Q: The target is an EexN family lipoprotein from Salmonella enterica: MQYVKILLISLAGFFITACEEKVNDIDWYRNNYGQAKAVVDKCRNGKMSGQNCFNARQGIREYEAGKFLEQLDGK

The starting nanobody, numbered sequentially, is: QLQLVESGGGLVQAGGSLRLSCTASGSFENAGWFRQGPGKEREFVAYISGSGSIGYYADSVKGRFTISRDNAKNTLYLQMNSLKSEDTAVYYCAAVVTIRDGITGVWGKGTRVTVSS

In silico complex, binder last:
Amino acid sequence: MQYVKILLISLAGFFITACEEKVNDIDWYRNNYGQAKAVVDKCRNGKMSGQNCFNARQGIREYEAGKFLEQLDGK
Amino acid sequence: QLQLVESGGGLVQAGGSLRLSCTASGSFENAGWFRQGPGKEREFVAYISGSGSIGYYADSVKGRFTISRDNAKNTLYLQMNSLKSEDTAVYYCAAVVTIRDGITGVWGKGTRVTVSS
């Protein structure tokens, strides 16, 4: 009886834990443009979904706007 | 040498709309709008990529302003809706062009927008 309850709890916890992915925030993707592009490619191809896809796309937008400002200043 | 000319500025009541145009003498790549209000530094308003597929806005104008482009006409647009008195400024377009030695930025002379309450 004790082992059956422990087994069921462990199985549920294992299943939930195994499905989580690390989410990088928008600022991280803005500072890691190469990785942001790779994530967006996976999202476009259906190999990734969720918050990382949104954050990577937004990071790319912010990076590109920043580079534009630098190009206007002659950098 | 690329030249940029803004038009469409003027006097408008708060809550009104204006559409600014920036006509270029030739093709250009990434571009954007900037503004300088009385006694303030010039600030970023909006960015658009060369193809027009990517855009980015300053928080102060997000949801009210829309940047777009017509590459066949070498023209950049800024649709300004729900105008507020703090939108009063000289509006400048700017664009990046490829030159022999790399890329360079070009600025227009500006068009004045005054929003009255």
């Amino acid at each position: 009886m004790q082992y059956v309850k422990i087994l069921l709890i462990s199985l549920a916890g294992f299943f939930i834990t195994a499905c989580e992915e690390k989410v990088n925030d928008i600022d991280w993707y803005r500072n890691n443009y190469g990785q942001a592009k790779a994530v967006v490619d996976k999202c476009r191809n259906g190999k990734m979904s969720g918050q990382n896809c949104f954050n990577a796309r937004q990071g790319i937008r912010e990076y590109e706007a920043g580079k534009f400002l630098e190009q206007l200043d002659g950098k | 040498q690329l030249q940029l000319v803004e038009s469409g500025g003027g006097l408008v009541q708060a809550g009104g709309s204006l559409r600014l145009s920036c006509t270029a003498s030739g093709s250009f790549e990434n571009a954007g709008w900037f503004r300088q209000g009385p006694g303030k530094e010039r600030e970023f308003v909006a960015y658009i990529s060369g193809s027009g597929s990517i855009g980015y806005y300053a928080d102060s104008v997000k949801g009210r302003f829309t940047i777009s482009r017509d590459n066949a006409k070498n023209t950049l647009y800024l649709q300004m809706n729900s105008l507020k008195s703090e939108d009063t400024a000289v509006y400048y377009c700017a664009a990046v062009v490829t030159i022999r030695d790399g890329i360079t930025g070009v600025w227009g002379k500006g068009t004045r927008v005054t929003v009255s309450s």

A: All structures and binding outcomes here are computed predictions, not laboratory measurements.

Q: The binder's Y47 lies against the target's E64, A65 and F68. Should Y47H go into affinity maturation?

A: No, it is predicted to undermine binding, so the parent sequence stays. No reliable pose emerges, but histidine may be too small and polar to cover that helical patch.

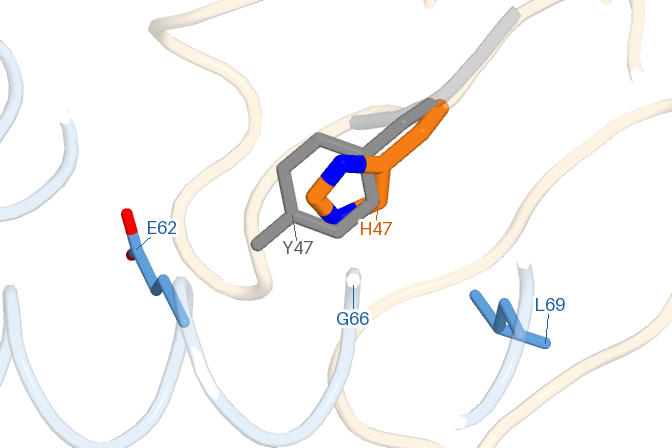
Y47H near target E62, G66 and L69, with the old binder overlaid on the new pose (old side chain gray, new orange, target blue). Here and below, any dashes link polar atoms that lie close in one sampled model; some don't hold up in repeat predictions, and the text doesn't count them.

Q: Consider T104P, at a binder position with no steady target contact. Does it raise, lower or preserve binding?

A: It raises predicted binding and joins the parent sequence. P104 only grazes target Q71, but binder T98 gains a backbone hydrogen bond to Q71, and I99 meets target K67 and F68. Binder Y56 and I103 lose some packing. Proline may stiffen the loop in a useful shape.

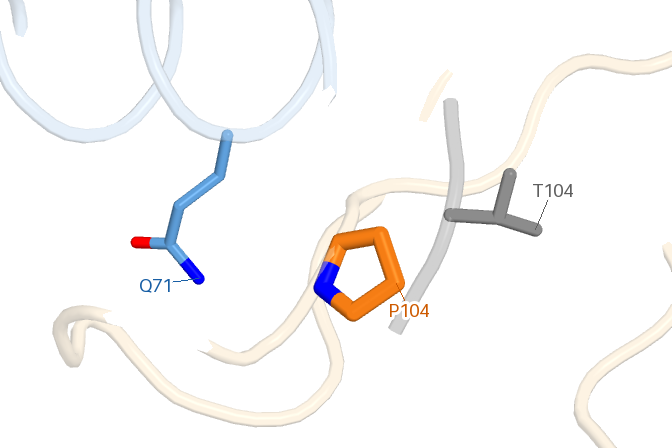
T104P beside target Q71.

Q: Binder A94 touches target L72, and the backbone of binder R100 hydrogen-bonds to target Q71. I need something at least as good as the parent sequence. Does A94S/R100F clear that bar?

A: No, it is predicted to fall short and is dropped. Without a dependable pose, contacts cannot show which change is responsible.

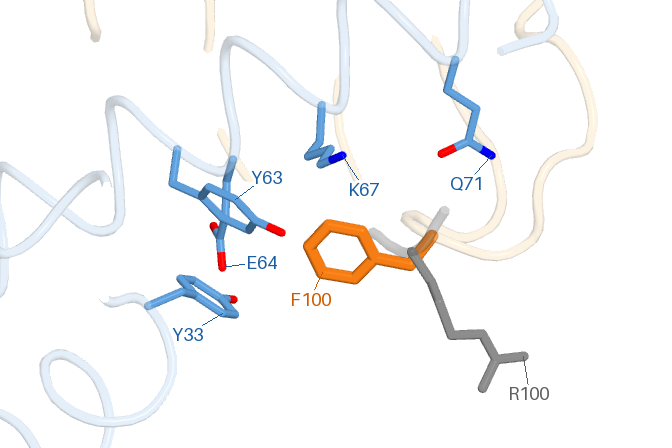
R100F with target Y33, Y63, E64, K67 and Q71.

Q: Binder I54 brushes target R61, while G55 has no steady partner. Is I54V/G55T a gain, a loss or neutral?

A: A large predicted gain, and both changes are carried forward. V54 settles against target R61, binder Y56 regains target A65, and T55 makes no lasting contact. The pair may seat this loop closer to the helix, though neither change can be credited alone.

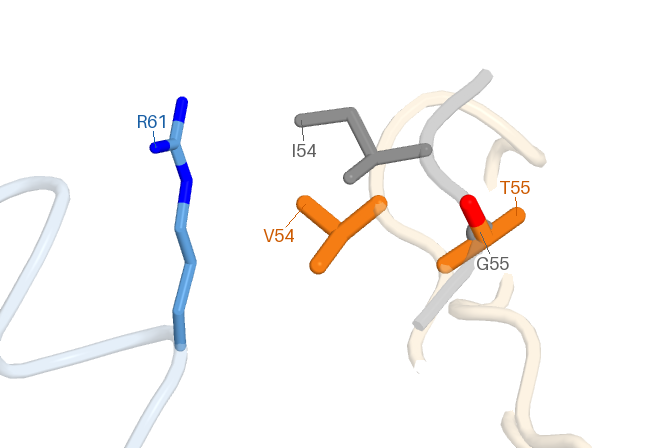
I54V/G55T beside target R61.

Q: Binder R100 hydrogen-bonds to target Q71 through its backbone. Would the R100L candidate outcompete the parent sequence?

A: No, it is expected to lose, so arginine stays. Leucine keeps the same backbone bond, which leaves the decline unexplained by contacts.

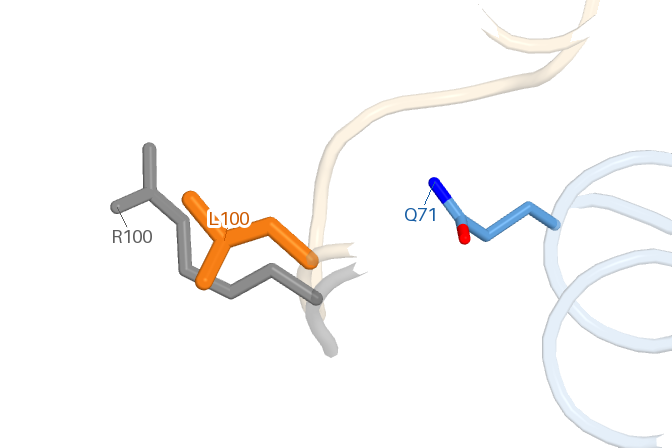
R100L beside target Q71.

Q: Binder N30 hydrogen-bonds to target E64 and touches F68, while binder V96 rests on F68 and Q71. Would N30R/V96L strengthen the grip?

A: Yes, predicted binding strengthens, and both enter the parent sequence. R30 keeps target F68 and trades the E64 bond for one to Q71. L96 extends its packing to target L72, perhaps because the longer side chain fills the hydrophobic space better.

The nearby loop also changes partners. Target Q71 now bonds to binder D101 and the I99 backbone instead of the T98, R100 and I103 backbones, and binder G105 gains a backbone bond with target L72. The benefit cannot be assigned to either change alone.

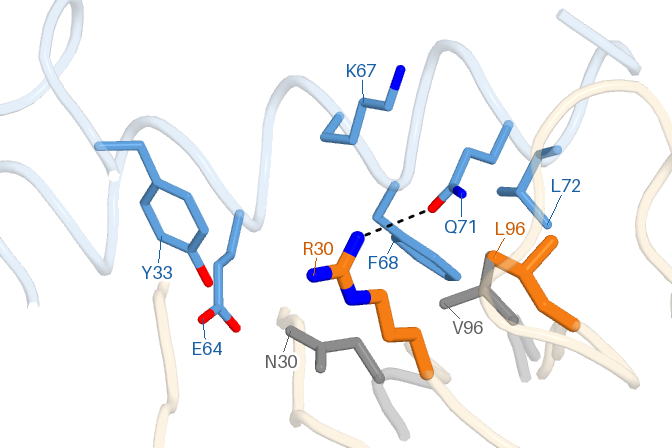
N30R/V96L with target Y33, E64, K67, F68, Q71 and L72.

Q: Binder R30 contacts target F68 and Q71. Binder D101 forms a salt bridge with target K67, hydrogen-bonds to Q71 and touches K75. Should R30P/D101G go forward?

A: No, it is predicted to undermine binding badly. P30 keeps only target F68, G101 disengages, and the pose shifts, costing contacts from binder I99, G102 and P104. Removing both charged side chains probably unravels the polar network around target Q71.

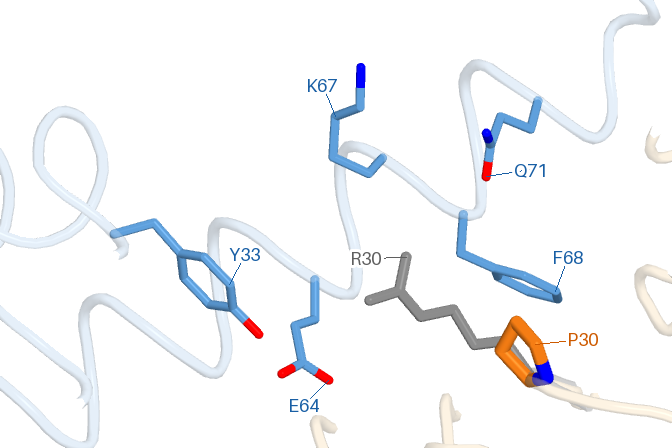
R30P with target Y33, E64, K67, F68 and Q71.

Q: Binder Y47 now hydrogen-bonds to target E64 besides covering E64, A65 and F68, and binder D101 holds target K67, Q71 and K75. What does Y47R/D101S do to binding?

A: It lowers predicted binding sharply and is set aside. The pose is uncertain, but arginine may be a poor substitute for the ring, and serine cannot form the salt bridge.

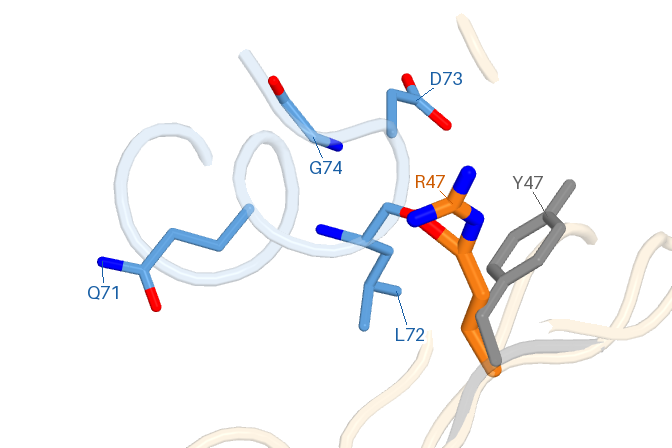
Y47R with target Q71, L72, D73 and G74, the old binder overlaid on the new pose.

Q: Take Y47H in the present parent sequence, where the tyrosine has that bond to target E64 and its packing. Does this candidate at least hold level?

A: No, it falls far short in the prediction. H47 still touches target E64 and F68 but loses the hydrogen bond and A65, which binder F44 picks up. Binder R30 releases target Q71, and V54 leaves target I60 and R61. Tyrosine's reach and hydroxyl seem to help position the wider interface.

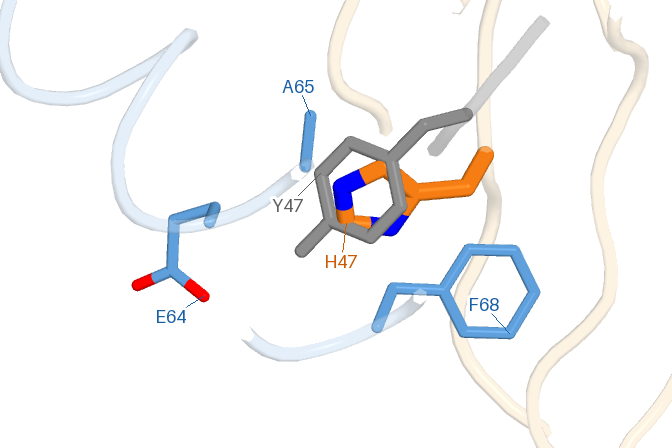
Y47H with target E64, A65 and F68.

Q: Binder S49 only skims target E64. Would you label S49K a gain, a loss or neutral?

A: A large predicted loss, with no trustworthy pose. A lysine near a glutamate looks attractive, but there may be no room for so long a side chain.

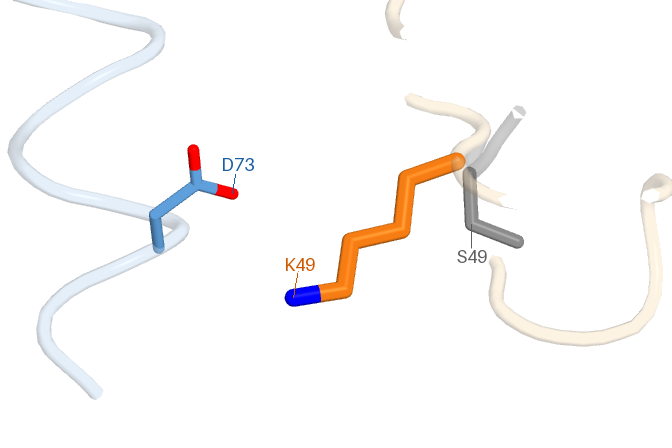
S49K with target D73, the old binder overlaid on the new pose.

Q: Binder G32 lightly touches target F68, and G102 bonds backbone to backbone with target K75. Would G32W/G102E outcompete the parent sequence?

A: No, it is expected to lose heavily, and its placement is unresolved. The glycines may provide clearance or backbone shapes that larger residues cannot.

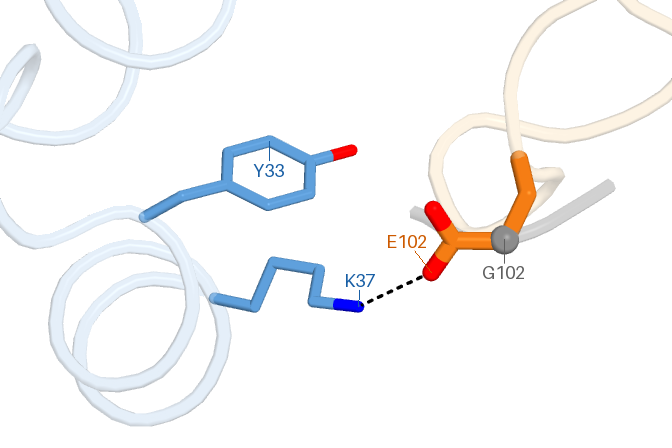
G102E with target Y33 and K37, the old binder overlaid on the new pose.

Q: Binder A94 sits against target L72, while D101 engages target K67, Q71 and K75. Would A94Y/D101T tighten the grip?

A: No, the modelled grip is much weaker. Y94 reaches target F68 and L72, and binder F44 meets target L69, but T101 merely grazes Q71. Binder L96 loses target L72, and the I99 and G102 backbone bonds disappear. Added bulk apparently does not make up for the lost polar contacts, and it may crowd L96.

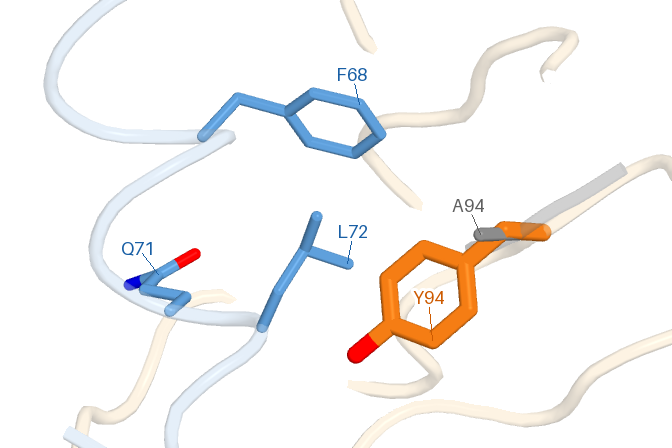
A94Y with target F68, Q71 and L72.

Q: Binder Y47 covers target E64, A65 and F68, and binder A94 meets target L72. Does Y47G/A94M belong in affinity maturation?

A: No, predicted binding suffers greatly, and no clear pose forms. Glycine removes the ring and its hydrogen bond, while methionine may overfill the space beside target L72.

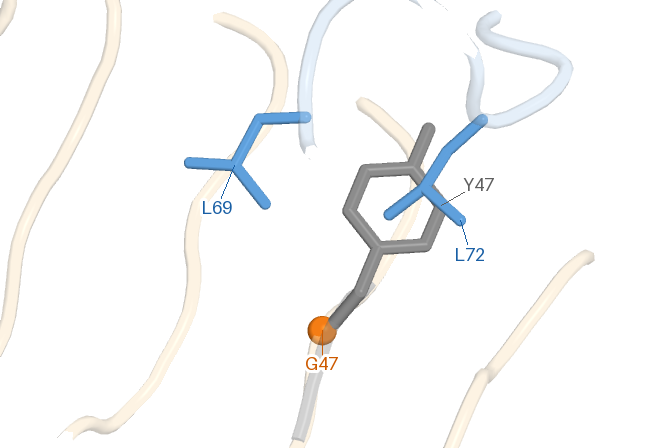
Y47G with target L69 and L72, the old binder overlaid on the new pose.

Q: Binder G32 brushes target F68, and the I99 backbone bonds to target Q71. Does G32Y/I99S raise, lower or preserve binding?

A: It lowers computed binding greatly. Y32 hydrogen-bonds to target E64 and lies against E64 and F68, but in a different pose, with S99 just reaching target K37. The new ring may make its contacts by pushing the binder out of a better arrangement.

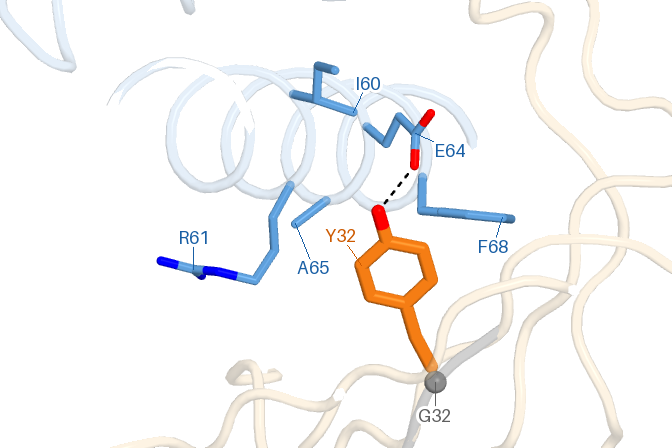
G32Y with target I60, R61, E64, A65 and F68, the old binder overlaid on the new pose.

Q: Binder V54 nestles against target I60, R61 and E64, and G102 bonds to the backbone of target K75. Is V54H/G102R at least as good as the parent sequence?

A: No, it is predicted to fall well below it. H54 retains only target I60, R102 finds no steady partner, and binder D101 loses its bonds to target K67 and Q71. Histidine may fit the helix less snugly, and replacing glycine may distort the loop.

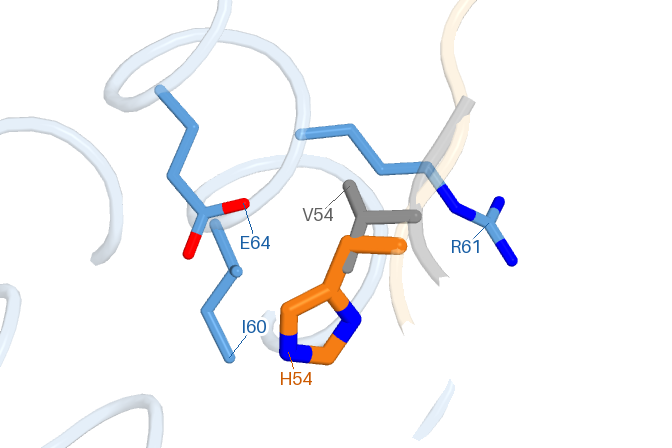
V54H with target I60, R61 and E64.

Q: Binder R30 lies on target F68 and bonds to Q71, while A95 hardly reaches target L72. Is R30M/A95V a gain, a loss or neutral?

A: A predicted loss. M30 touches target E64 and F68 without the Q71 bond, and V95 remains marginal. Target Q71 switches from binder I99 and D101 back to the T98, R100 and I103 backbones. A hydrogen-bond donor long enough to reach Q71 from position 30 may help organize this network.

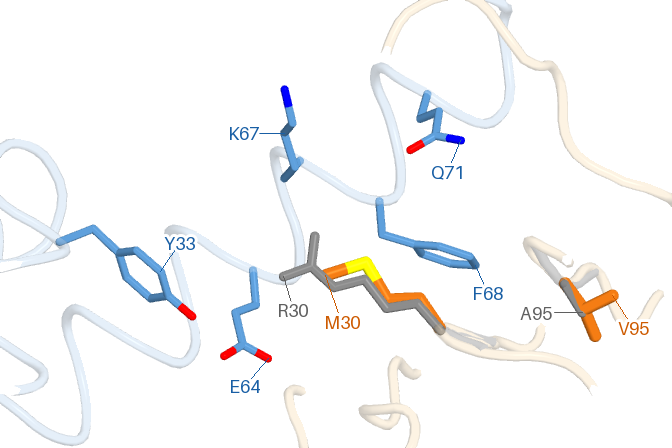
R30M/A95V with target Y33, E64, K67, F68 and Q71.

Q: R30K alone replaces that same arginine at target F68 and Q71. Would it outcompete the parent sequence?

A: Plausibly not, as they look evenly matched in the prediction, and R30 stays. Lysine preserves both the packing and the hydrogen bond, suggesting that either long, positively charged side chain serves.

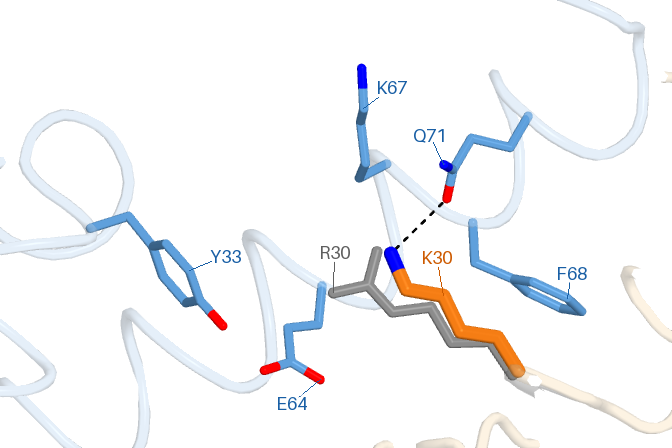
R30K with target Y33, E64, K67, F68 and Q71.

Q: Binder A94 contacts target L72, and P104 rests on target G74. Would A94Y/P104W strengthen the hold?

A: No, the predicted hold is far weaker, with no convincing pose. Two large rings may crowd the end of the target helix, and the loop may miss proline's rigidity.

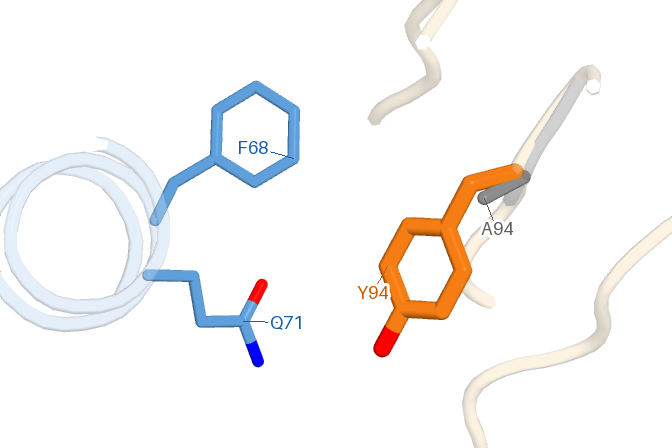
A94Y with target F68 and Q71, the old binder overlaid on the new pose.

Q: Binder R30 engages target F68 and Q71, and G102 pairs with the backbone of target K75. Should R30P/G102T advance?

A: No, it is predicted to damage binding severely. P30 only skims target E64, and T102 has no stable contact. As the pose shifts, binder Y47 loses target E64 and binder V54 loses target I60. Both replaced residues may help keep the binder aligned along the helix.

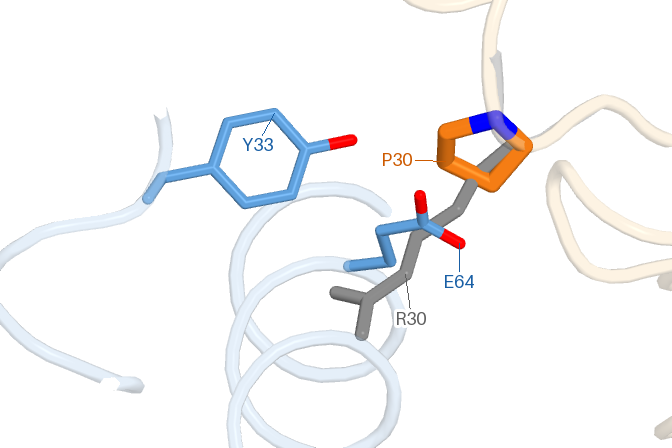
R30P with target Y33 and E64, the old binder overlaid on the new pose.

Q: Which candidate is best overall?

A: The one carrying N30R/I54V/G55T/V96L/T104P, which has a confidently modelled interface and is predicted to bind far better than the start.

Its sequence is: QLQLVESGGGLVQAGGSLRLSCTASGSFERAGWFRQGPGKEREFVAYISGSGSVTYYADSVKGRFTISRDNAKNTLYLQMNSLKSEDTAVYYCAALVTIRDGIPGVWGKGTRVTVSS

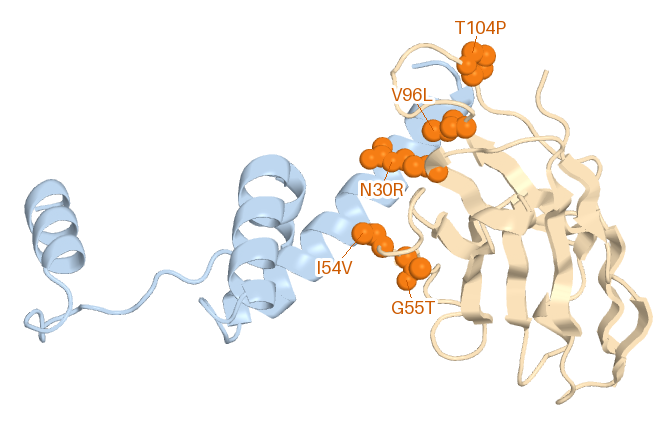
The final complex, with the target pale blue, the binder pale orange and side chains that differ from the start as orange spheres.

Q: What does this target want from a binder?

A: The predictions favor hydrophobic cover for the target's F68, L69 and L72, supplied by the binder's aromatic F34, Y47 and W107, a leucine at 96 and a small alanine at 94. Tyrosine at 47 also hydrogen-bonds to target E64. Further along the helix, the binder's compact V54 and aromatic Y56 cover the stretch from target I60 to A65.

They also favor a polar network around target Q71, with arginine or lysine at binder position 30 and an aspartate at 101 that also pairs with target K67. In the same binder loop, I99, G102 and G105 offer backbone hydrogen bonds, proline is preferred to threonine at 104, and arginine to leucine at 100.

On the binder, the predictions argue against replacing Y47 or putting lysine at 49. Candidates that enlarge G32, A94 or G102, remove D101 or put proline at 30 also fare poorly, though that evidence comes from paired changes and is less certain for any single position.